Minibinder design against a Thalassolituus sp. phytanoyl-CoA dioxygenase family protein

Target sequence: SDVCSSDLVGSILREGEGQLGLHADANWIPAPFPEHNTVLTFCMPCEGMTDEGGATRVVHGSQSHRRHPMPEELEDIGHVPIEVEKGSVAVWDQAVWHSGGIRSIPGTRTVLHATYQRLYTQPIDDYTYLLNDEEYVKSASKELLGLIGAELFFGTANENRGVDLVKFMKSTMLSKR

Starting binder: MKKSKKKTIKELYDLVEQIFFEFSDAEFKEFKFDDDEFEVLVGKLNLSDDYIEQMQRAIRELS

Here is the predicted structure of the unmutated complex.
């Protein structure tokens, strides 16, 4: 029944590109983060990802802090790579601390991050240019328009959000911790 | 905003929507190390090589 919005971030990771520091995907959510999932991040490494290839690294149990890392926590905390094969997806919520590894092998990899967030947040990207394009709005599905911010969150009927996608994700990923 | 970028964003969301459709058939598992369980779910999806290449091209166009 919640309204959802989304962001897409495509990345090309090249040899020698740096490690991002530990962070949580909570965006503007003040600590302590809610116990329910508020932001879900889907990481789709097109070629898969390995430690040498610069895979995302996570800190086990870090979601229990329910806050962003403190500056002193950005170094030498135990984190491990998420290694998956081509065609895989990895999913985490707003509270899990993670970082990007350094790619130490030749070549590149491509990664799509798709985030989905609840009503009381907003996407990082500004999609007003799409919403002001009459042809785009006519051709886009109602679900997509809702994801990029076409709906007023208050007063909007439940059917106007990406309900089916949210329901799939809740049934799959919110059932156990 | 350039027309190609608007089209690419729509393409990416169409691709992501298909992936979510595949989620119902995927086997998800917690990502495990040695003796611990993580709060990260991973799953292998049934995606064709052509689909993945399409995604790669779209990502590069967003660059």
């Amino acid at each position: 029944s919640d309204v959802c919005s989304s962001d897409l971030v495509g990345s090309i990771l090249r040899e020698g590109e740096g490690q991002l520091g530990l962070h949580a995907d909570a965006n503007w959510i003040p600590a302590p983060f809610p116990e329910h999932n508020t932001v879900l991040t889907f990481c789709m490494p097109c070629e898969g990802m390995t430690d040498e290839g610069g895979a995302t690294r996570v800190v086990h149990g870090s979601q229990s802090h329910r806050r962003h890392p403190m500056p002193e926590e950005l170094e030498d905390i135990g984190h491990v790579p998420i290694e998956v094969e081509k065609g895989s997806v990895a999913v985490w919520d707003q509270a899990v601390w993670h970082s990007g590894g350094i790619r130490s092998i030749p070549g590149t990899r491509t990664v799509l991050h798709a985030t989905y967030q609840r009503l009381y947040t907003q996407p990082i990207d500004d999609y007003t240019y799409l919403l002001n394009d009459e042809e785009y709005v006519k051709s886009a599905s109602k679900e997509l328009l809702g994801l990029i911010g076409a709906e007023l969150f208050f007063g909007t009927a439940n059917e106007n959000r990406g309900v089916d996608l949210v329901k799939f994700m809740k049934s799959t990923m919110l059932s156990k911790r | 905003m350039k027309k190609s970028k608007k089209k690419t964003i729509k393409e990416l969301y169409d691709l992501v929507e298909q992936i979510f459709f595949e989620f119902s058939d995927a086997e998800f598992k917690e990502f495990k190390f040695d003796d611990d369980e993580f709060e990260v779910l991973v799953g292998k999806l049934n995606l064709s090589d052509d689909y993945i290449e399409q995604m790669q091209r779209a990502i590069r166009e967003l660059s």

All structures and effects on binding here come from computation, not experiment.

The first candidate carries the binder replacements p.Lys10Asp, p.Glu39Tyr and p.Leu47Ser, and is predicted to bind far less tightly than the starting design. Originally, Lys10 rests on target Tyr136, Glu39 meets target Gln63, and Leu47 grazes target Gly87. The variant has no reliable placement, so the cause is unclear. The starting design remains the incumbent.

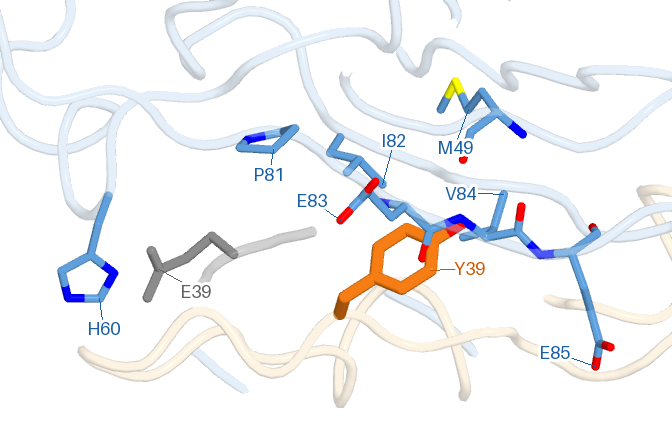
Replacement p.Glu39Tyr overlaid on the earlier pose near target His60, Ile82 and Glu83, with the old side chain gray, the new one orange and target residues blue. Here and below, any dashes link polar atoms that lie close in one sampled model; the description keeps to bonds found in a majority of the models.

For p.Lys6Phe, p.Arg60Lys and p.Ser63Arg, the computed verdict is reduced binding. In the first helix, Phe6 still meets target Tyr129 but cannot keep lysine's salt bridge to target Asp133. In the second, Lys60 holds target Ile12 but loses Thr110, while Arg63 stays on target Ile12. The binder also shifts, and the incumbent stands.

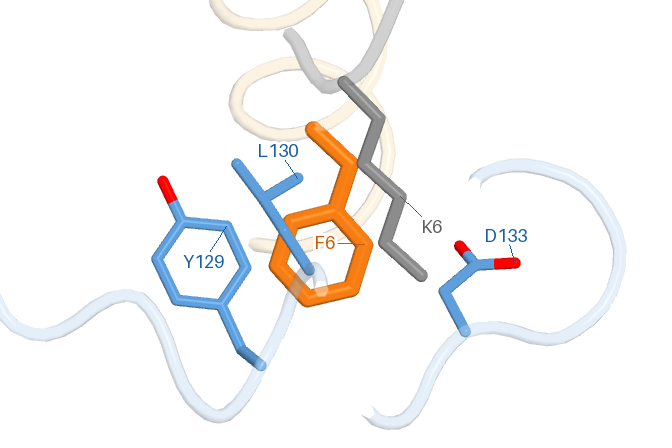
Replacement p.Lys6Phe beside target Tyr129, Leu130 and Asp133.

Together, p.Val16Ala, p.Ser24Phe and p.Ser63Asn make predicted binding stronger. Ala16, like valine, only brushes the target. Phe24 reaches target Phe42, which serine does not, and the terminal Asn63 adds a hydrogen bond to the backbone of target Gly10. Either addition could help, though neither is tested alone. This candidate becomes the incumbent.

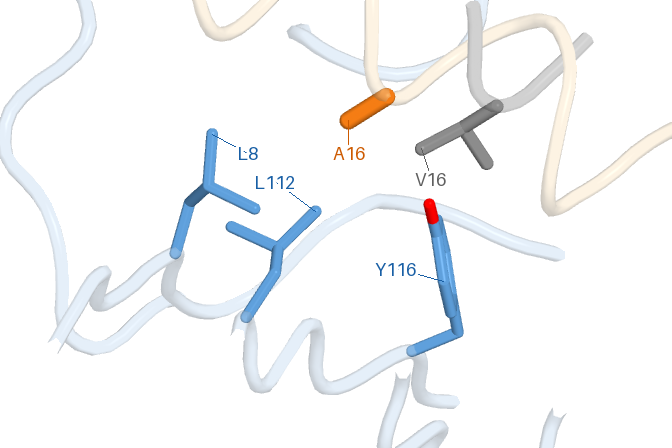
Replacement p.Val16Ala with target Leu8, Leu112 and Tyr116.

The outcome of p.Glu17Asn, p.Asp34Phe and p.Glu39His is a predicted loss of binding. Asn17 makes no lasting contact, and His39 gives up glutamate's hydrogen bonds to target His60 and Gly61. Loop residue Phe34 trades a salt bridge with target Arg118 for packing around target Val58 and Ile82. The binder moves, its Lys10 loses target Asp133, and the candidate is dropped.

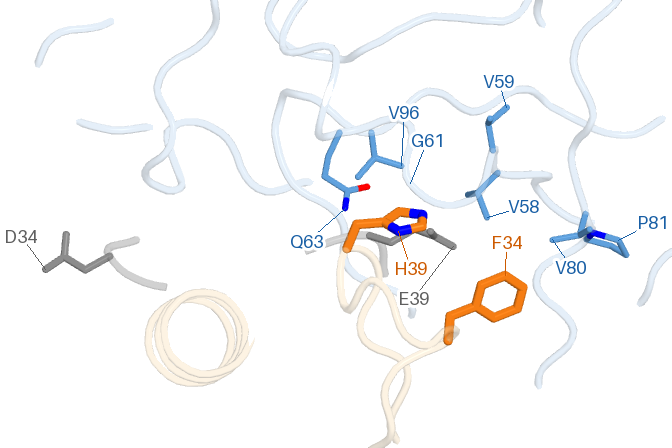
Replacements p.Glu39His and p.Asp34Phe near target Val58, Gln63 and Val80.

With p.Ile59Lys alone, the modelled interaction suffers greatly. Ile59, in the second helix, nestles against target Gly10, Ser11, Thr110, Val111 and Leu112. Lysine leaves no credible bound arrangement, probably because this snug, partly hydrophobic site cannot accommodate a charge. Isoleucine stays.

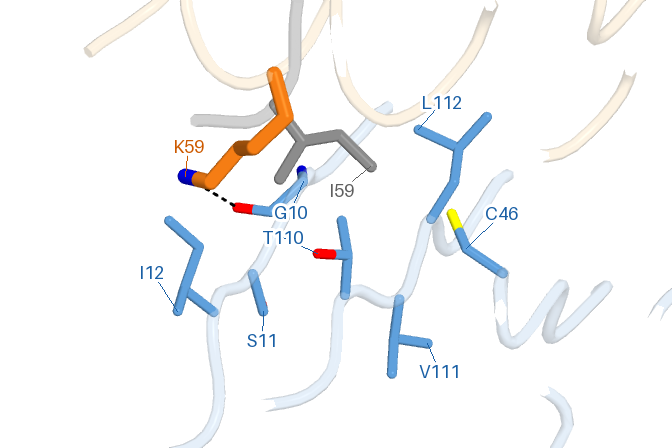
Replacement p.Ile59Lys among target Gly10, Thr110 and Leu112.

Following p.Phe23Gly, p.Phe33Trp and p.Asn63Met, the complex shows severely impaired predicted binding. Glycine removes the ring lying on target Phe42, Val89 and Val91, and may destabilize the first helix. Tryptophan enlarges a loop residue already fitted against target Leu40 and Arg118, while methionine cannot make asparagine's side-chain bond to target Gly10. No dependable pose emerges to separate these effects, and none is kept.

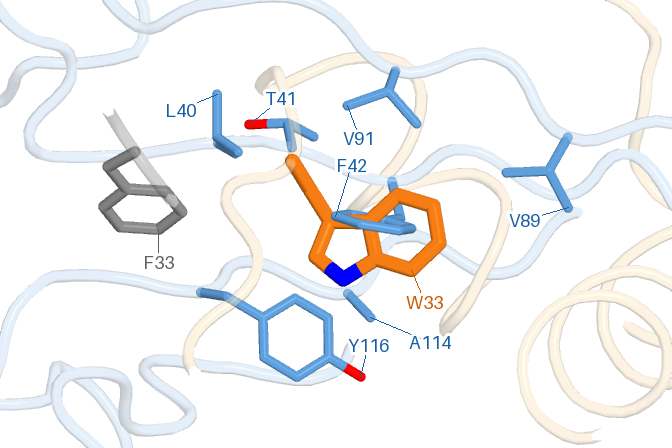
Replacement p.Phe33Trp overlaid on the earlier pose, with target Leu40, Phe42 and Val91.

The p.Lys6Arg, p.Glu39Asp and p.Lys44Ala variant is expected to bind much less tightly than the incumbent. Alanine removes the binder strand's salt bridge to target Glu85, and aspartate may be too short for glutamate's bonds to target His60 and Gly61. Arginine keeps the charge of the lysine lying on target Tyr129. These are inferences, since the variant's position is uncertain. The incumbent holds.

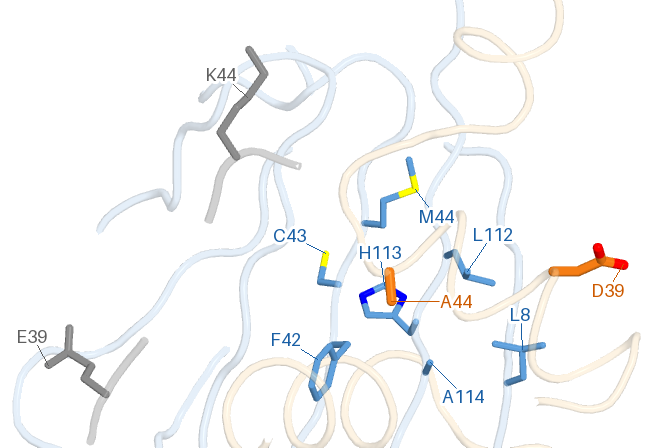
Replacements p.Glu39Asp and p.Lys44Ala overlaid on the earlier pose, with target Phe42, Met44 and Leu112.

The computed verdict on p.Glu17Asn, p.Glu39His and p.Gly43Ala is improved binding. Asn17 removes a negative charge near target Glu143, bonds to target Tyr116 instead of Ser141, and reaches target Leu147. His39 exchanges hydrogen bonds with target His60 and Gly61 for one with Asp93. Ala43 preserves backbone pairing with target Val89. The first two replacements fared worse alongside p.Asp34Phe, so their value appears to depend on context. All three enter the incumbent.

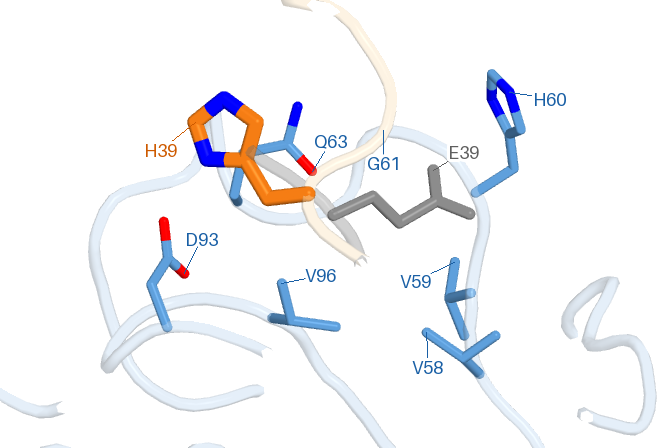
Replacement p.Glu39His near target His60, Gln63 and Asp93.

Combining p.Ile9Leu, p.Leu12Asp and p.Ile59His makes predicted binding far weaker. Leu9 loses an already faint contact. Asp12 puts a charge where leucine covers target Leu8 and Leu112, and that packing largely disappears. His59 bonds to the backbone of target Val111 but touches less of isoleucine's site. Polar groups seem ill suited to this patch, and the candidate is discarded.

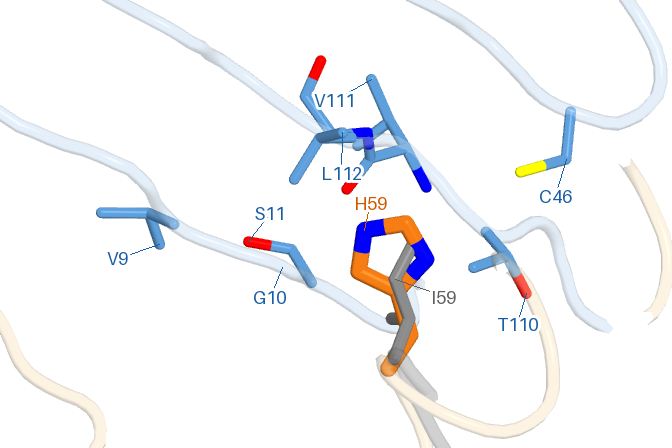
Replacement p.Ile59His with target Gly10, Thr110, Val111 and Leu112.

The expected outcome of p.Tyr13Ile, p.Ala16Trp and p.Leu45Ser is a loss of binding. Ile13 gains target Leu144 but loses target Tyr127 and Asp125. Ser45 adds a bond to target Gly87 but leaves Val89. Trp16 spreads across target Leu8, Phe42 and Tyr116, while neighboring Asn17 loses target Leu147. The added bulk may crowd the helix, or fail to repay the lost packing. The incumbent is unchanged.

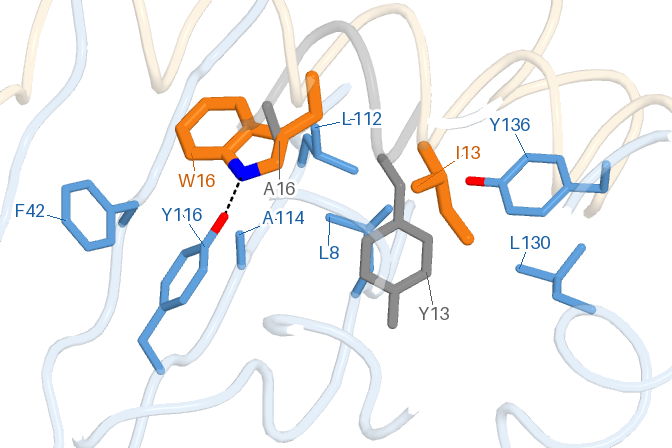
Replacements p.Ala16Trp and p.Tyr13Ile near target Leu8, Phe42 and Tyr116.

With p.Asn17Trp, p.Phe31Gln and p.Phe38Tyr, the predicted interaction suffers. Trp17 packs against target Tyr116 but forfeits the hydrogen bond to it. In the binder's loop, Gln31 abandons target Leu40 and Val91, and Tyr38 loses target Val58. Thinner hydrophobic coverage is a plausible cause, and none is retained.

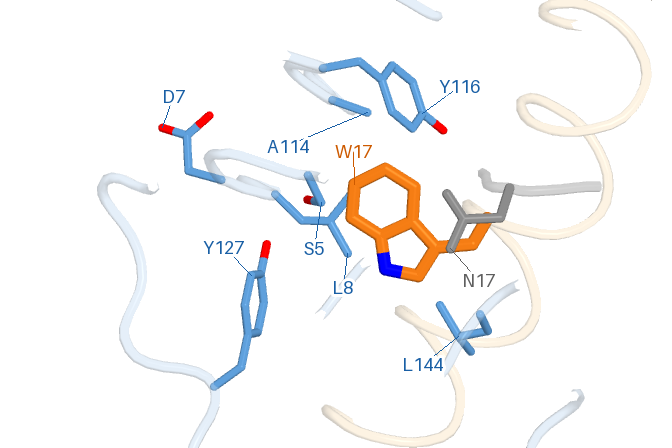
Replacement p.Asn17Trp beside target Ser5, Tyr116 and Leu144.

Following p.Leu12Ile, p.Asp14Met and p.Glu37His, the complex shows impaired modelled binding. Met14 gains packing on target Tyr136, Ala140 and Leu144. However, Ile12 no longer reaches target Leu112, and His37 loses a backbone hydrogen bond to target Gln63. Binder Phe28 also slips from target Asn37 and Thr38. The losses apparently outweigh the gain, so the incumbent stays.

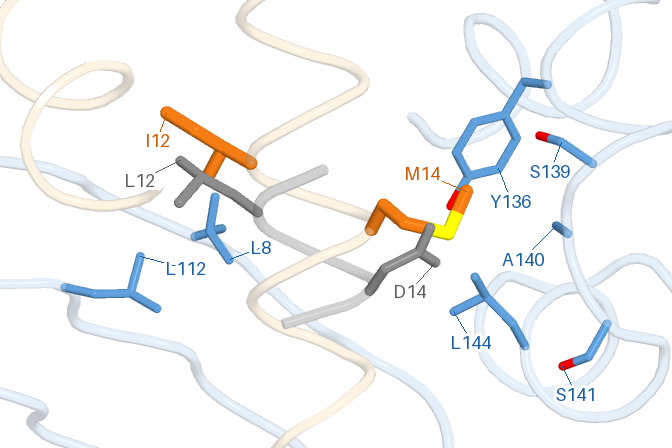
Replacements p.Asp14Met and p.Leu12Ile with target Leu8, Leu112, Tyr136 and Leu144.

The p.Tyr13Leu variant is predicted to bind more tightly than the incumbent. Leucine keeps target Leu8 and Tyr127, gives up tyrosine's hydrogen bond to target Asp125, and reaches target Ile148. Fitting this hydrophobic pocket seems to be worth more to the first helix than the polar bond. This single replacement gives the new incumbent.

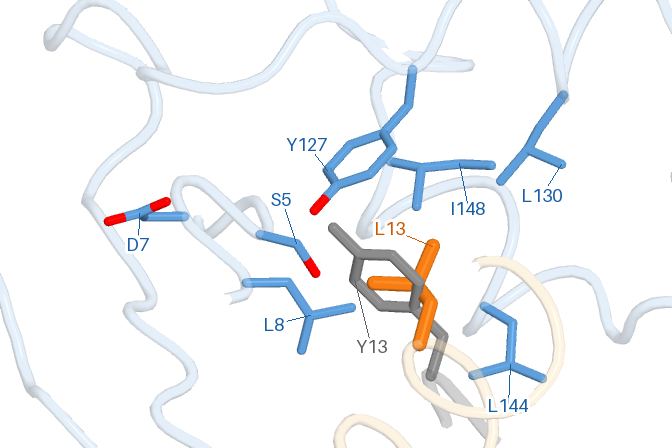
Replacement p.Tyr13Leu among target Leu8, Tyr127 and Ile148.

For p.Phe38Asn, p.Asp49Gln and p.Gln56Ser, the predicted verdict is reduced binding. Asn38 leaves target Val58 and His60, and neutral Gln49 forfeits the salt bridge to target Lys86. Ser56 keeps a hydrogen bond to target Glu47 and adds one to Thr110, which apparently does not compensate. The candidate is set aside.

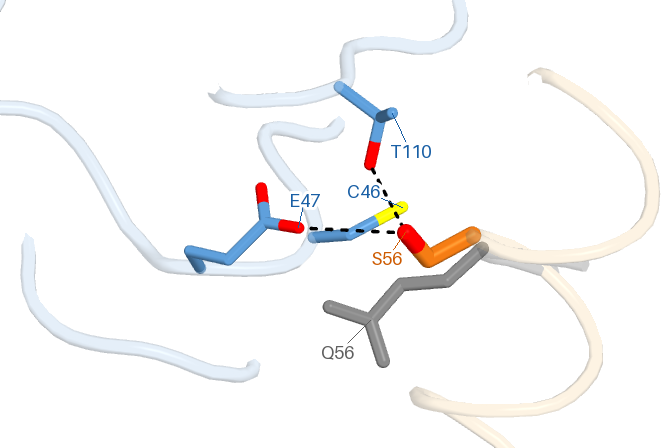
Replacement p.Gln56Ser with target Cys46, Glu47 and Thr110.

Jointly, p.Leu13Ile, p.Asp35Ser and p.Gln56Lys make computed binding weaker. Ile13 falls short of target Ile148, perhaps because it branches closer to the backbone than leucine. Ser35 merely skims target Gln63. Lys56 forms a salt bridge with target Glu47, but nearby Ile59 loses target Val111. The incumbent keeps its place.

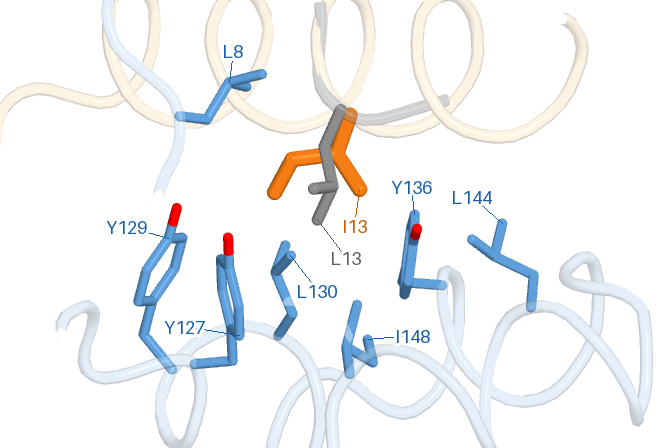
Replacement p.Leu13Ile near target Leu8, Tyr127 and Ile148.

The outcome of p.Phe38Pro, p.Val42Ile and p.Met55Leu is a predicted loss of binding. Pro38 still touches target Val58 and His60. On the strand, Ile42 loses target Ala90, and in the second helix, Leu55 moves from target Cys46 and Leu112 to Met44. Side-chain shape seems to matter even among hydrophobic residues. These replacements are not kept.

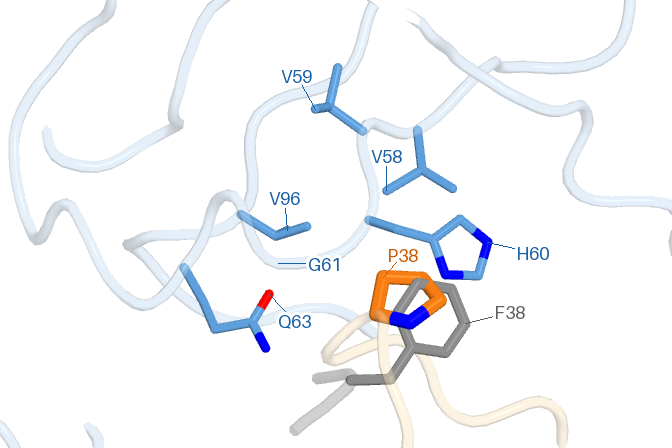
Replacement p.Phe38Pro beside target Val58, His60 and Gln63.

The best design overall carries p.Tyr13Leu, p.Val16Ala, p.Glu17Asn, p.Ser24Phe, p.Glu39His, p.Gly43Ala and p.Ser63Asn. It has a confidently modelled interface and is predicted to bind far better than the start.

Its sequence: MKKSKKKTIKELLDLANQIFFEFFDAEFKEFKFDDDEFHVLVAKLNLSDDYIEQMQRAIRELN

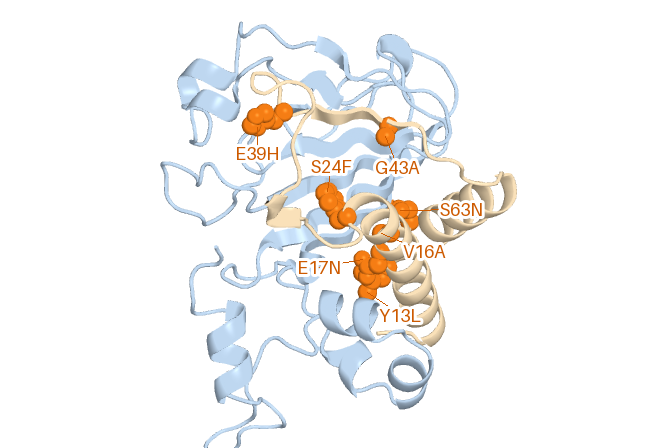
The whole final complex, with the target pale blue, the binder pale orange and side chains that differ from the start as orange spheres.

The predictions favor hydrophobic side chains of the right shape along both binder helices. The clearest cases, each tested alone, are leucine over tyrosine at position 13, facing target Leu8, Tyr127 and Ile148, and isoleucine over lysine at 59, facing target Thr110 to Leu112. Binder Leu12 and Met55 also cover target Leu112, while Phe20, Phe23 and Phe24 gather around target Phe42. Between the helices, binder Phe28, Phe31 and Phe33 meet target Leu40, Phe38 rests on target Val58, and the binder strand pairs its backbone with target Gly87, Val89 and Val91.

The favored polar residues have matching partners: binder Lys6 and Lys10 with target Asp133, Lys44 with target Glu85, and Asp49 with target Lys86. Binder Asn17, His39 and Asn63 hydrogen-bond to target Tyr116, Asp93 and Gly10, respectively. Although most evidence comes from grouped replacements, the predictions argue against charge at binder positions 12 and 59, isoleucine at 13, tryptophan at 16 or 17, and removing the aromatic rings or salt bridges.